Side-chain replacements in a minibinder against ApaG

The target is protein ApaG from Shewanella sp.: MSALDDSIRVEVKTEYIEQQSSPEDQKYLFSYTITIINLGEQAAKLETRHWIITDANGKISEVQGAGVVGETPTIPPNTAYQYTSGTVLDTPLGIMYGTYGMVSESGEHFKATIKPFRLALPGLLH

The starting binder has 64 residues: MREYSKEEYKKPLEKFLEVLKEFLEEIASNKDNSESSKREYSYIKKVYNRRLKGYKKGKYSAEQ

Folding the sequences together gives this model.
């Protein structure tokens, strides 16, 4: 485990998107805004993402791909990169977690960990 | 990981339970007495208890 793994801090804010959701069809749309903060001394490029999404029924969805929102950003030391994306759950509650595959300017590959965060409807309807 | 074996569901369920417990503690600490907050707490508690019961029996997904 390299010290680079600890150089990236990931912060998440989520929002339930009521206008795009259909509870009667068991479709609950959430957005998540990710802030990726480079606390290290080298620039780091985000190359891949890996998400695991679990809903209240135990359904697991796995998402892997290049970049985020069509980009592979390079994040200089002491800066941050922020993006917003979304996902649809079958239930009004679930969690997400995963990793970003990163490469430092020195060419070292490492992973930035996204701690589990919740996707939850604020207050349930009747 | 395309389809999960029984054992592969264990860690995601453990994380799920951990996150739900933290969520319940946060809601309780806010002292919000609104009806929507009470319903949210009740729903999350219900899911937490159901999934925890399954976890203790080795049932890591709802399909099991």
């Amino acid at each position: 485990m390299s010290a680079l793994d600890d150089s990236i801090r990931v912060e998440v804010k989520t929002e339930y998107i009521e206008q795009q959701s259909s509870p009667e069809d068991q479709k609950y749309l959430f957005s998540y805004t990710i802030t990726i903060i480079n606390l290290g001394e080298q620039a780091a490029k985000l190359e891949t993402r890996h998400w695991i999404i679990t809903d209240a029924n135990g359904k697991i969805s796995e998402v892997q791909g290049a970049g985020v929102v069509g980009e592979t950003p390079t994040i200089p030391p002491n800066t941050a990169y922020q993006y917003t994306s979304g996902t649809v759950l079958d239930t009004p509650l679930g969690i997400m977690y995963g990793t970003y595959g990163m490469v430092s300017e020195s060419g070292e590959h490492f992973k930035a960990t996204i701690k589990p965060f919740r996707l939850a409807l604020p207050g349930l309807l009747h | 990981m395309r389809e999960y074996s029984k054992e592969e569901y264990k860690k995601p369920l453990e994380k799920f339970l951990e996150v739900l417990k933290e969520f319940l503690e946060e809601i309780a600490s806010n002292k919000d007495n609104s009806e929507s907050s009470k319903r949210e707490y009740s729903y999350i508690k219900k899911v937490y208890n159901r999934r925890l019961k399954g976890y203790k029996k080795g049932k890591y997904s709802a399909e099991q």

The binder lays two helices across a surface of strands and loops. This site offers the nonpolar side chains of target Ala56, Ile60, Leu93, Ile95 and Pro116, backbone hydrogen-bonding groups at target Ala56 and Asn57, and the positive charge of target Arg118. Below, residues belong to the binder unless assigned to the target.

Each mutant is made from, and compared with, the best design so far, called the parent. All structures, and all gains, losses and ties in binding, are computed rather than measured.

1. For the K15F+E40I mutant, we expect much weaker binding than the parent's. In the parent, Lys15 lies against target Tyr97 and Pro116, and Glu40 against target Pro122. Both replacements trade a charge for a hydrophobic group, but the mutant cannot be placed reliably on the target, and their effects cannot be separated.

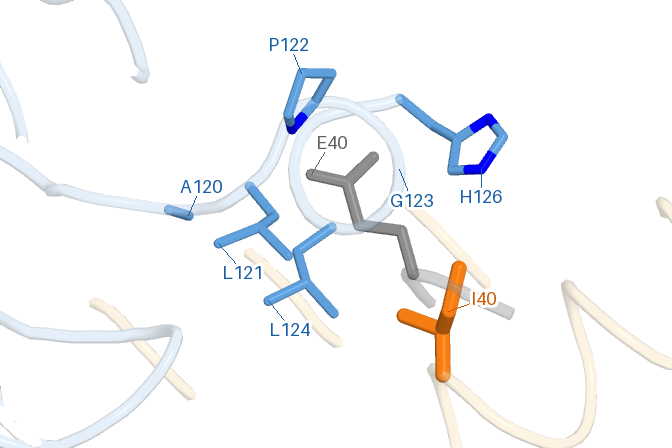
E40I near target Pro122, Leu124 and His126, with the old side chain gray, the new one orange and target residues blue. These views use one predicted model apiece and draw its polar contacts as dashes; the description keeps to bonds found in a majority of the models.

2. The predicted affinity of Y4A+F16Q+V19M is far lower than the parent's. Tyr4 originally rests on target Ile60, Phe16 covers target Thr54, Asp55, Ala56 and Ile95, and Val19 meets target Ile95 and Pro116. The mutant has no well-defined binding mode. Losing two aromatic rings plausibly removes important nonpolar contact, although no single replacement can be blamed.

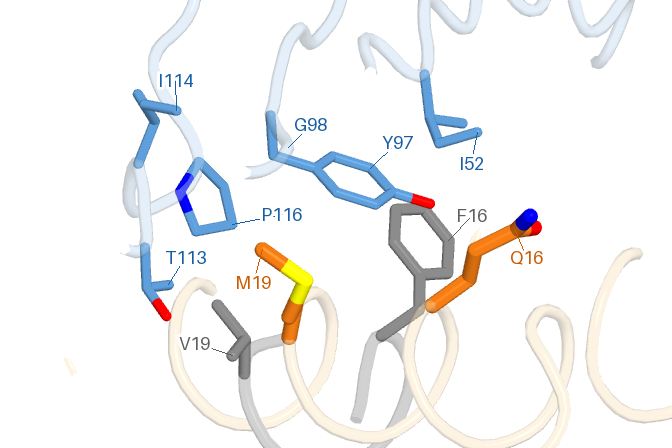
V19M and F16Q near target Ile52, Tyr97 and Pro116, with the parent superposed on the mutant.

3. The binder bearing F23V is predicted to engage the target more tightly than the parent does. Valine touches target Arg118 from the first helix, as phenylalanine did. Elsewhere, Met1 gains contact with target Ile60 while Ile44 leaves target Leu93. These shifts do not clearly explain the improvement. This mutant becomes the parent.

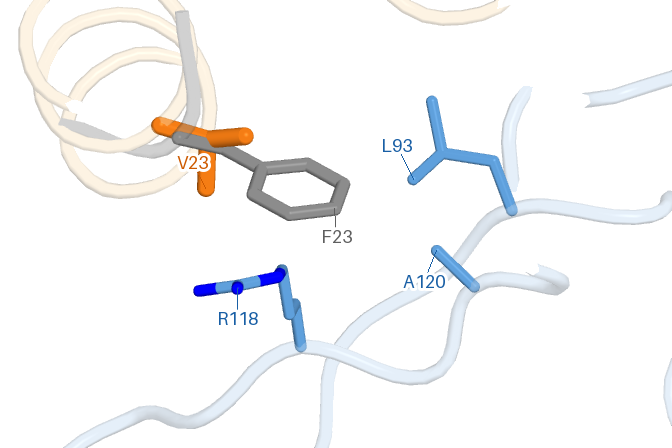
F23V beside target Leu93, Arg118 and Ala120.

4. The modelled effect of N30K is to weaken binding greatly. Asn30 has no consistent partner, whereas lysine reaches target His126 and hydrogen-bonds to its backbone. Glu40 also gains hydrogen bonds to the target's tail. However, Met1, Val19 and Tyr43 lose their respective contacts with target Ile60, Pro116 and Leu93. Polar bonds at a chain end seem a poor exchange for that nonpolar packing.

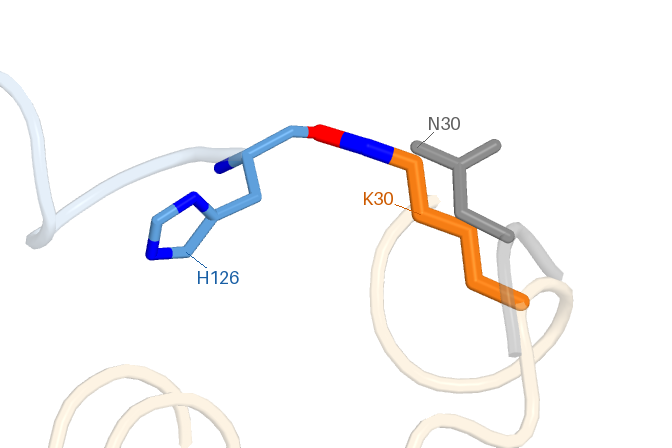
N30K beside target His126.

5. With Y4M, we expect binding to be much weaker than the parent's. From the binder's opening loop, Tyr4 lies on target Ile60 and hydrogen-bonds to target Glu62. Flexible methionine supplies neither a ring nor a hydroxyl, and no dependable complex emerges. This single replacement suggests that Tyr4 is an anchor despite lying outside the helices.

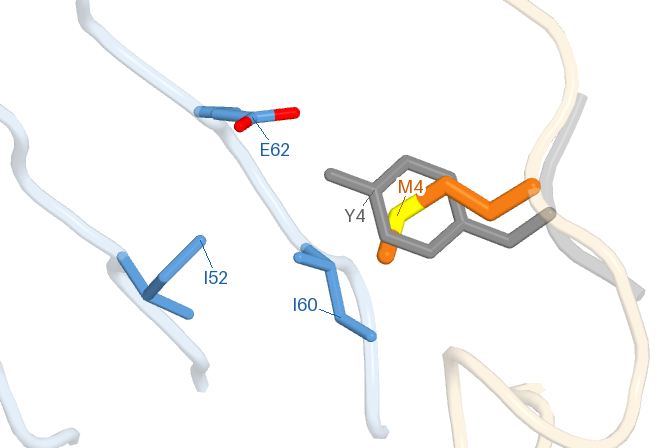
Y4M beside target Ile52, Ile60 and Glu62.

6. Mutant L20P has a far lower computed affinity than the parent. Leu20 contacts target Leu93 from within the first helix. Proline lacks the amide hydrogen that a helix needs there, so it probably distorts the backbone as well as shortening the side chain's reach. The mutant's position on the target is uncertain.

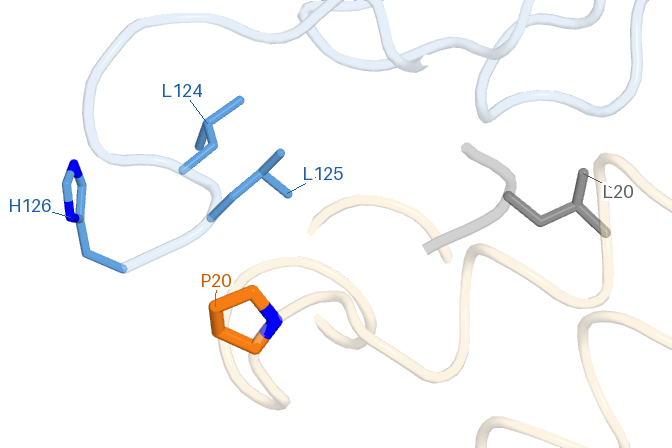
L20P with target Leu124, Leu125 and His126, the parent superposed on the mutant.

7. The binder carrying M1V+E40I is expected to hold the target much less tightly than the parent does. Met1 touches target Ile60 and Ser61 in the parent, and Glu40 touches target Leu124; the new contacts cannot be assigned with confidence. E40I has now appeared in two large losses, which casts suspicion on it, but neither mutant isolates it.

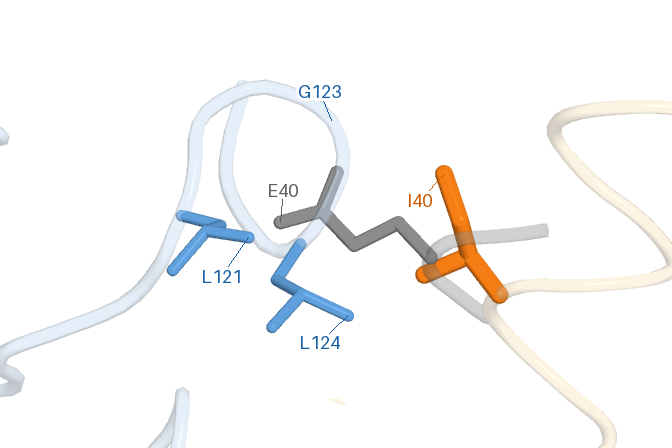
E40I near target Leu121, Gly123 and Leu124.

8. What R50W+R51Q does to predicted binding is weaken it sharply. On the parent's second helix, Arg50 hydrogen-bonds to the backbone of target Ala56, while Arg51 grazes target residues Asp55 through Gly58. No trustworthy arrangement is found for the mutant. Rigid tryptophan may be unable to reproduce arginine's bond, though the removal of two positive charges could also matter.

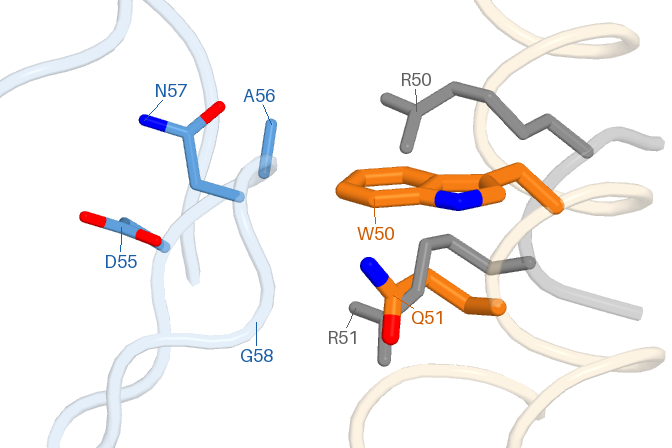
R50W and R51Q beside target Asp55, Ala56, Asn57 and Gly58.

9. For Y4M+F16Y+Y43T, we expect far weaker binding than the parent's. Besides altering Tyr4, the replacements add a hydroxyl to Phe16, whose partners include target Leu93 and Ile95, and remove the Tyr43 ring from target Pro92, Leu93 and Leu124. The resulting complex is poorly defined. Since Y4M alone causes a large loss, this says little about the other two.

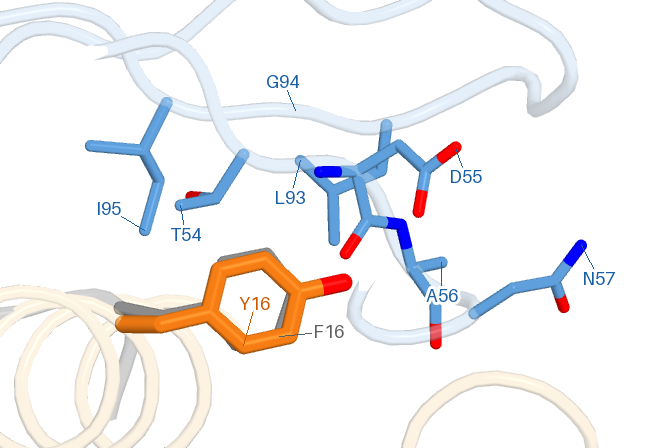
F16Y among target Thr54, Ala56, Leu93 and Ile95.

10. The computed affinity of Y43L+I44L+R51N falls far below the parent's. Tyr43 is well seated against target Pro92, Leu93 and Leu124, whereas Ile44 and Arg51 only brush the target. Loss of the tyrosine ring is therefore a reasonable suspect, but the replacements come together and the mutant's contacts remain unresolved.

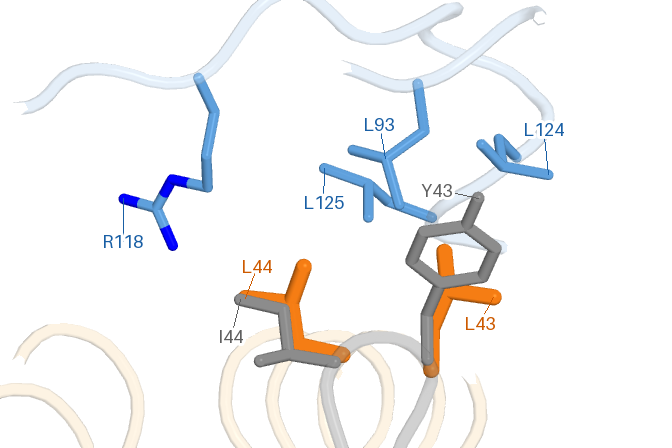
Y43L and I44L near target Leu93, Arg118 and Leu124, with the parent superposed on the mutant.

11. The binder bearing P12I+E63V is predicted to engage the target much more tightly than the parent does. Pro12 touches only target Ile60, while isoleucine also reaches target Ile52 and Thr54. Glu63 has no stable partner, while valine rests on target Asn57 and forms a main-chain hydrogen bond with it. Wider nonpolar coverage of the strands, a secured tail, or both may outweigh the contacts lost by Met1, Lys15 and Ala62. Both replacements are carried forward.

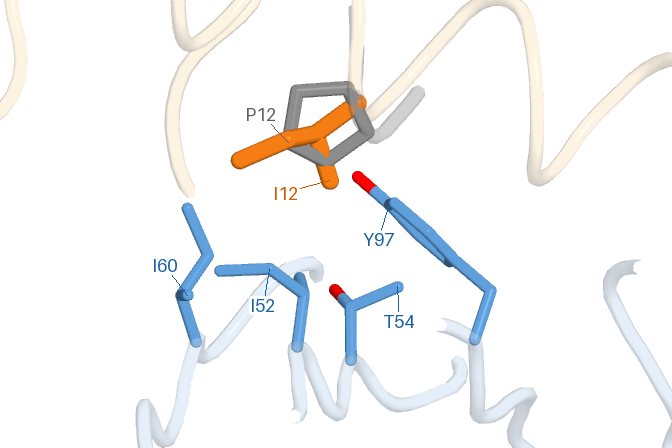
P12I beside target Ile52, Thr54, Ile60 and Tyr97.

12. E26W+E40D leaves modelled binding about as it is. Position 26 stays marginal, skimming target Arg118 as glutamate and target Leu124 as tryptophan. The shorter Asp40 gives up Glu40's salt bridge to target Arg118 but hydrogen-bonds to the backbone of target Leu124. Elsewhere, Lys15 and Val19 gain contacts while Tyr43, Val47 and Val63 lose some. The changes appear to cancel, and the parent is retained.

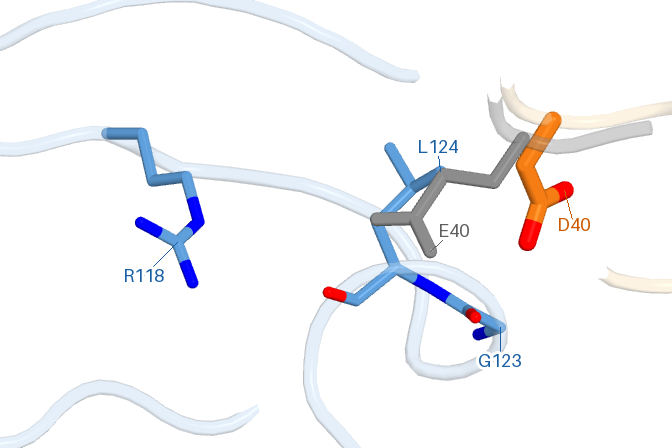
E40D beside target Arg118, Gly123 and Leu124.

13. For F16V+V47W, binding is expected to be much weaker than the parent's. Phe16 and Val47 converge on target Ala56 from different helices, with Val47 also meeting target Leu93. Shrinking one may leave a gap, and enlarging the other may crowd the target's loops. Without a reliable structure for the mutant, either explanation is tentative.

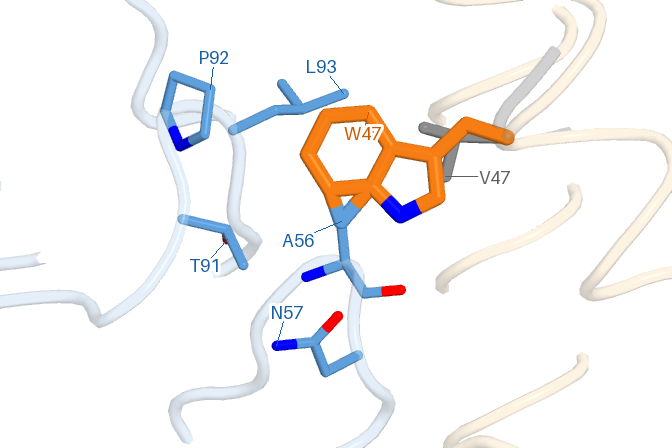
V47W near target Ala56, Asn57, Pro92 and Leu93.

14. Mutant Y9K+V23F+V63L has a higher predicted affinity than the parent. Lys9 keeps only a trace of Tyr9's contact with target Ile60, and Leu63 preserves the interactions with target Asn57. Phe23 extends beyond target Arg118 to target Leu93 and Ala120, while Lys15 and Val19 pick up target Pro116 and Arg118, respectively. The ring's wider reach may help in this setting, but valine was preferred in mutant 3, and the reversal is not tested alone. All three replacements enter the parent.

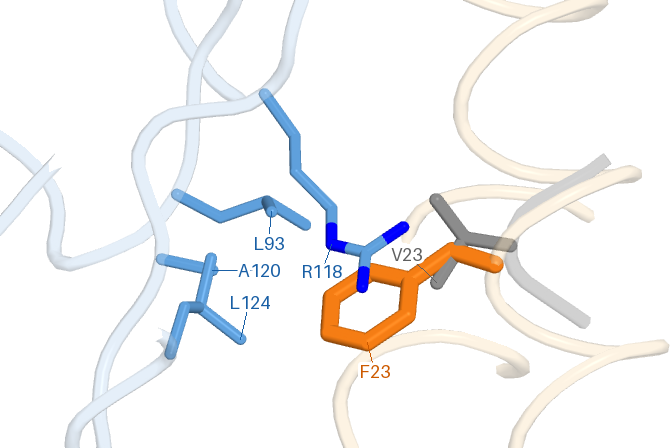
V23F among target Leu93, Arg118, Ala120 and Leu124.

15. The binder with L63H is predicted to engage the target about as tightly as the parent does. Histidine loses both the packing and the main-chain bond to target Asn57. Meanwhile, Met1 reaches target Ser61 and Glu62, and Arg39 hydrogen-bonds to target His126. Either these gains compensate or the contact at position 63 contributes little. The parent keeps leucine.

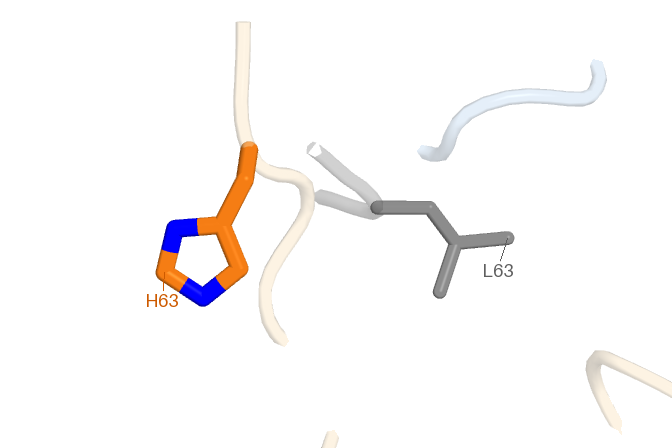
L63H with the parent superposed on the mutant and no target residue near enough to draw.

16. The computed effect of Y4F+S42A is to leave binding essentially unchanged. Phe4 loses the hydrogen bond to target Glu62 but lies against target Ile52, Ile60 and Glu62. Position 42 makes no lasting contact in either form; Ile44 and Val47 leave target Leu93, and Ile44 meets target Leu124. Comparison with Y4M suggests that the ring at position 4 matters more than its hydroxyl. Neither replacement is kept.

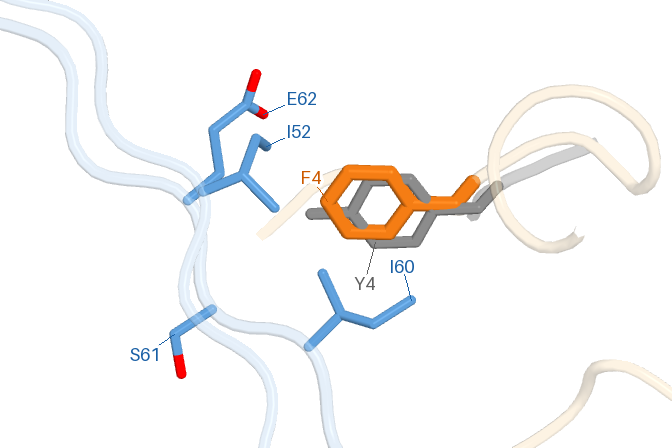
Y4F beside target Ile52, Ile60, Ser61 and Glu62.

The best design overall is mutant 14, predicted to bind much more strongly than the starting binder. With position 23 restored to phenylalanine, its net changes are Y9K+P12I+E63L.

Its sequence is: MREYSKEEKKKILEKFLEVLKEFLEEIASNKDNSESSKREYSYIKKVYNRRLKGYKKGKYSALQ

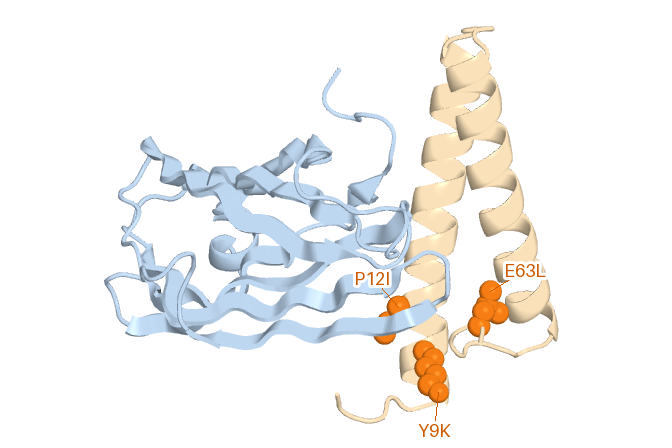
The final complex, with the target pale blue, the binder pale orange and side chains that differ from the start shown as orange spheres.

Against this target, the predictions favor a broad nonpolar face with polar contacts at its edges. An aromatic ring at position 4 and isoleucine at 12 cover the strands around target Ile60. Phe16 and Val19 cover target Ile95, while Leu20, Tyr43, Ile44 and the compact Val47 gather around target Leu93. Position 23 takes valine or phenylalanine against target Arg118, with a preference that may depend on the remaining sequence. At the edges, the favored design keeps Lys15 against target Tyr97, Arg50 bonded to the backbone of target Ala56, and salt bridges from Arg2 and Glu26 to target Glu62 and Arg118, respectively. Valine or leucine at 63 pairs with target Asn57, although histidine is tolerated.

The clearest things to avoid, each predicted to be costly on its own, are methionine at 4, proline at 20 and lysine at 30. With less certainty, because the replacements come in groups, the predictions also disfavor removing the rings at 16 and 43, placing isoleucine at 40, and introducing tryptophan at 47 or 50.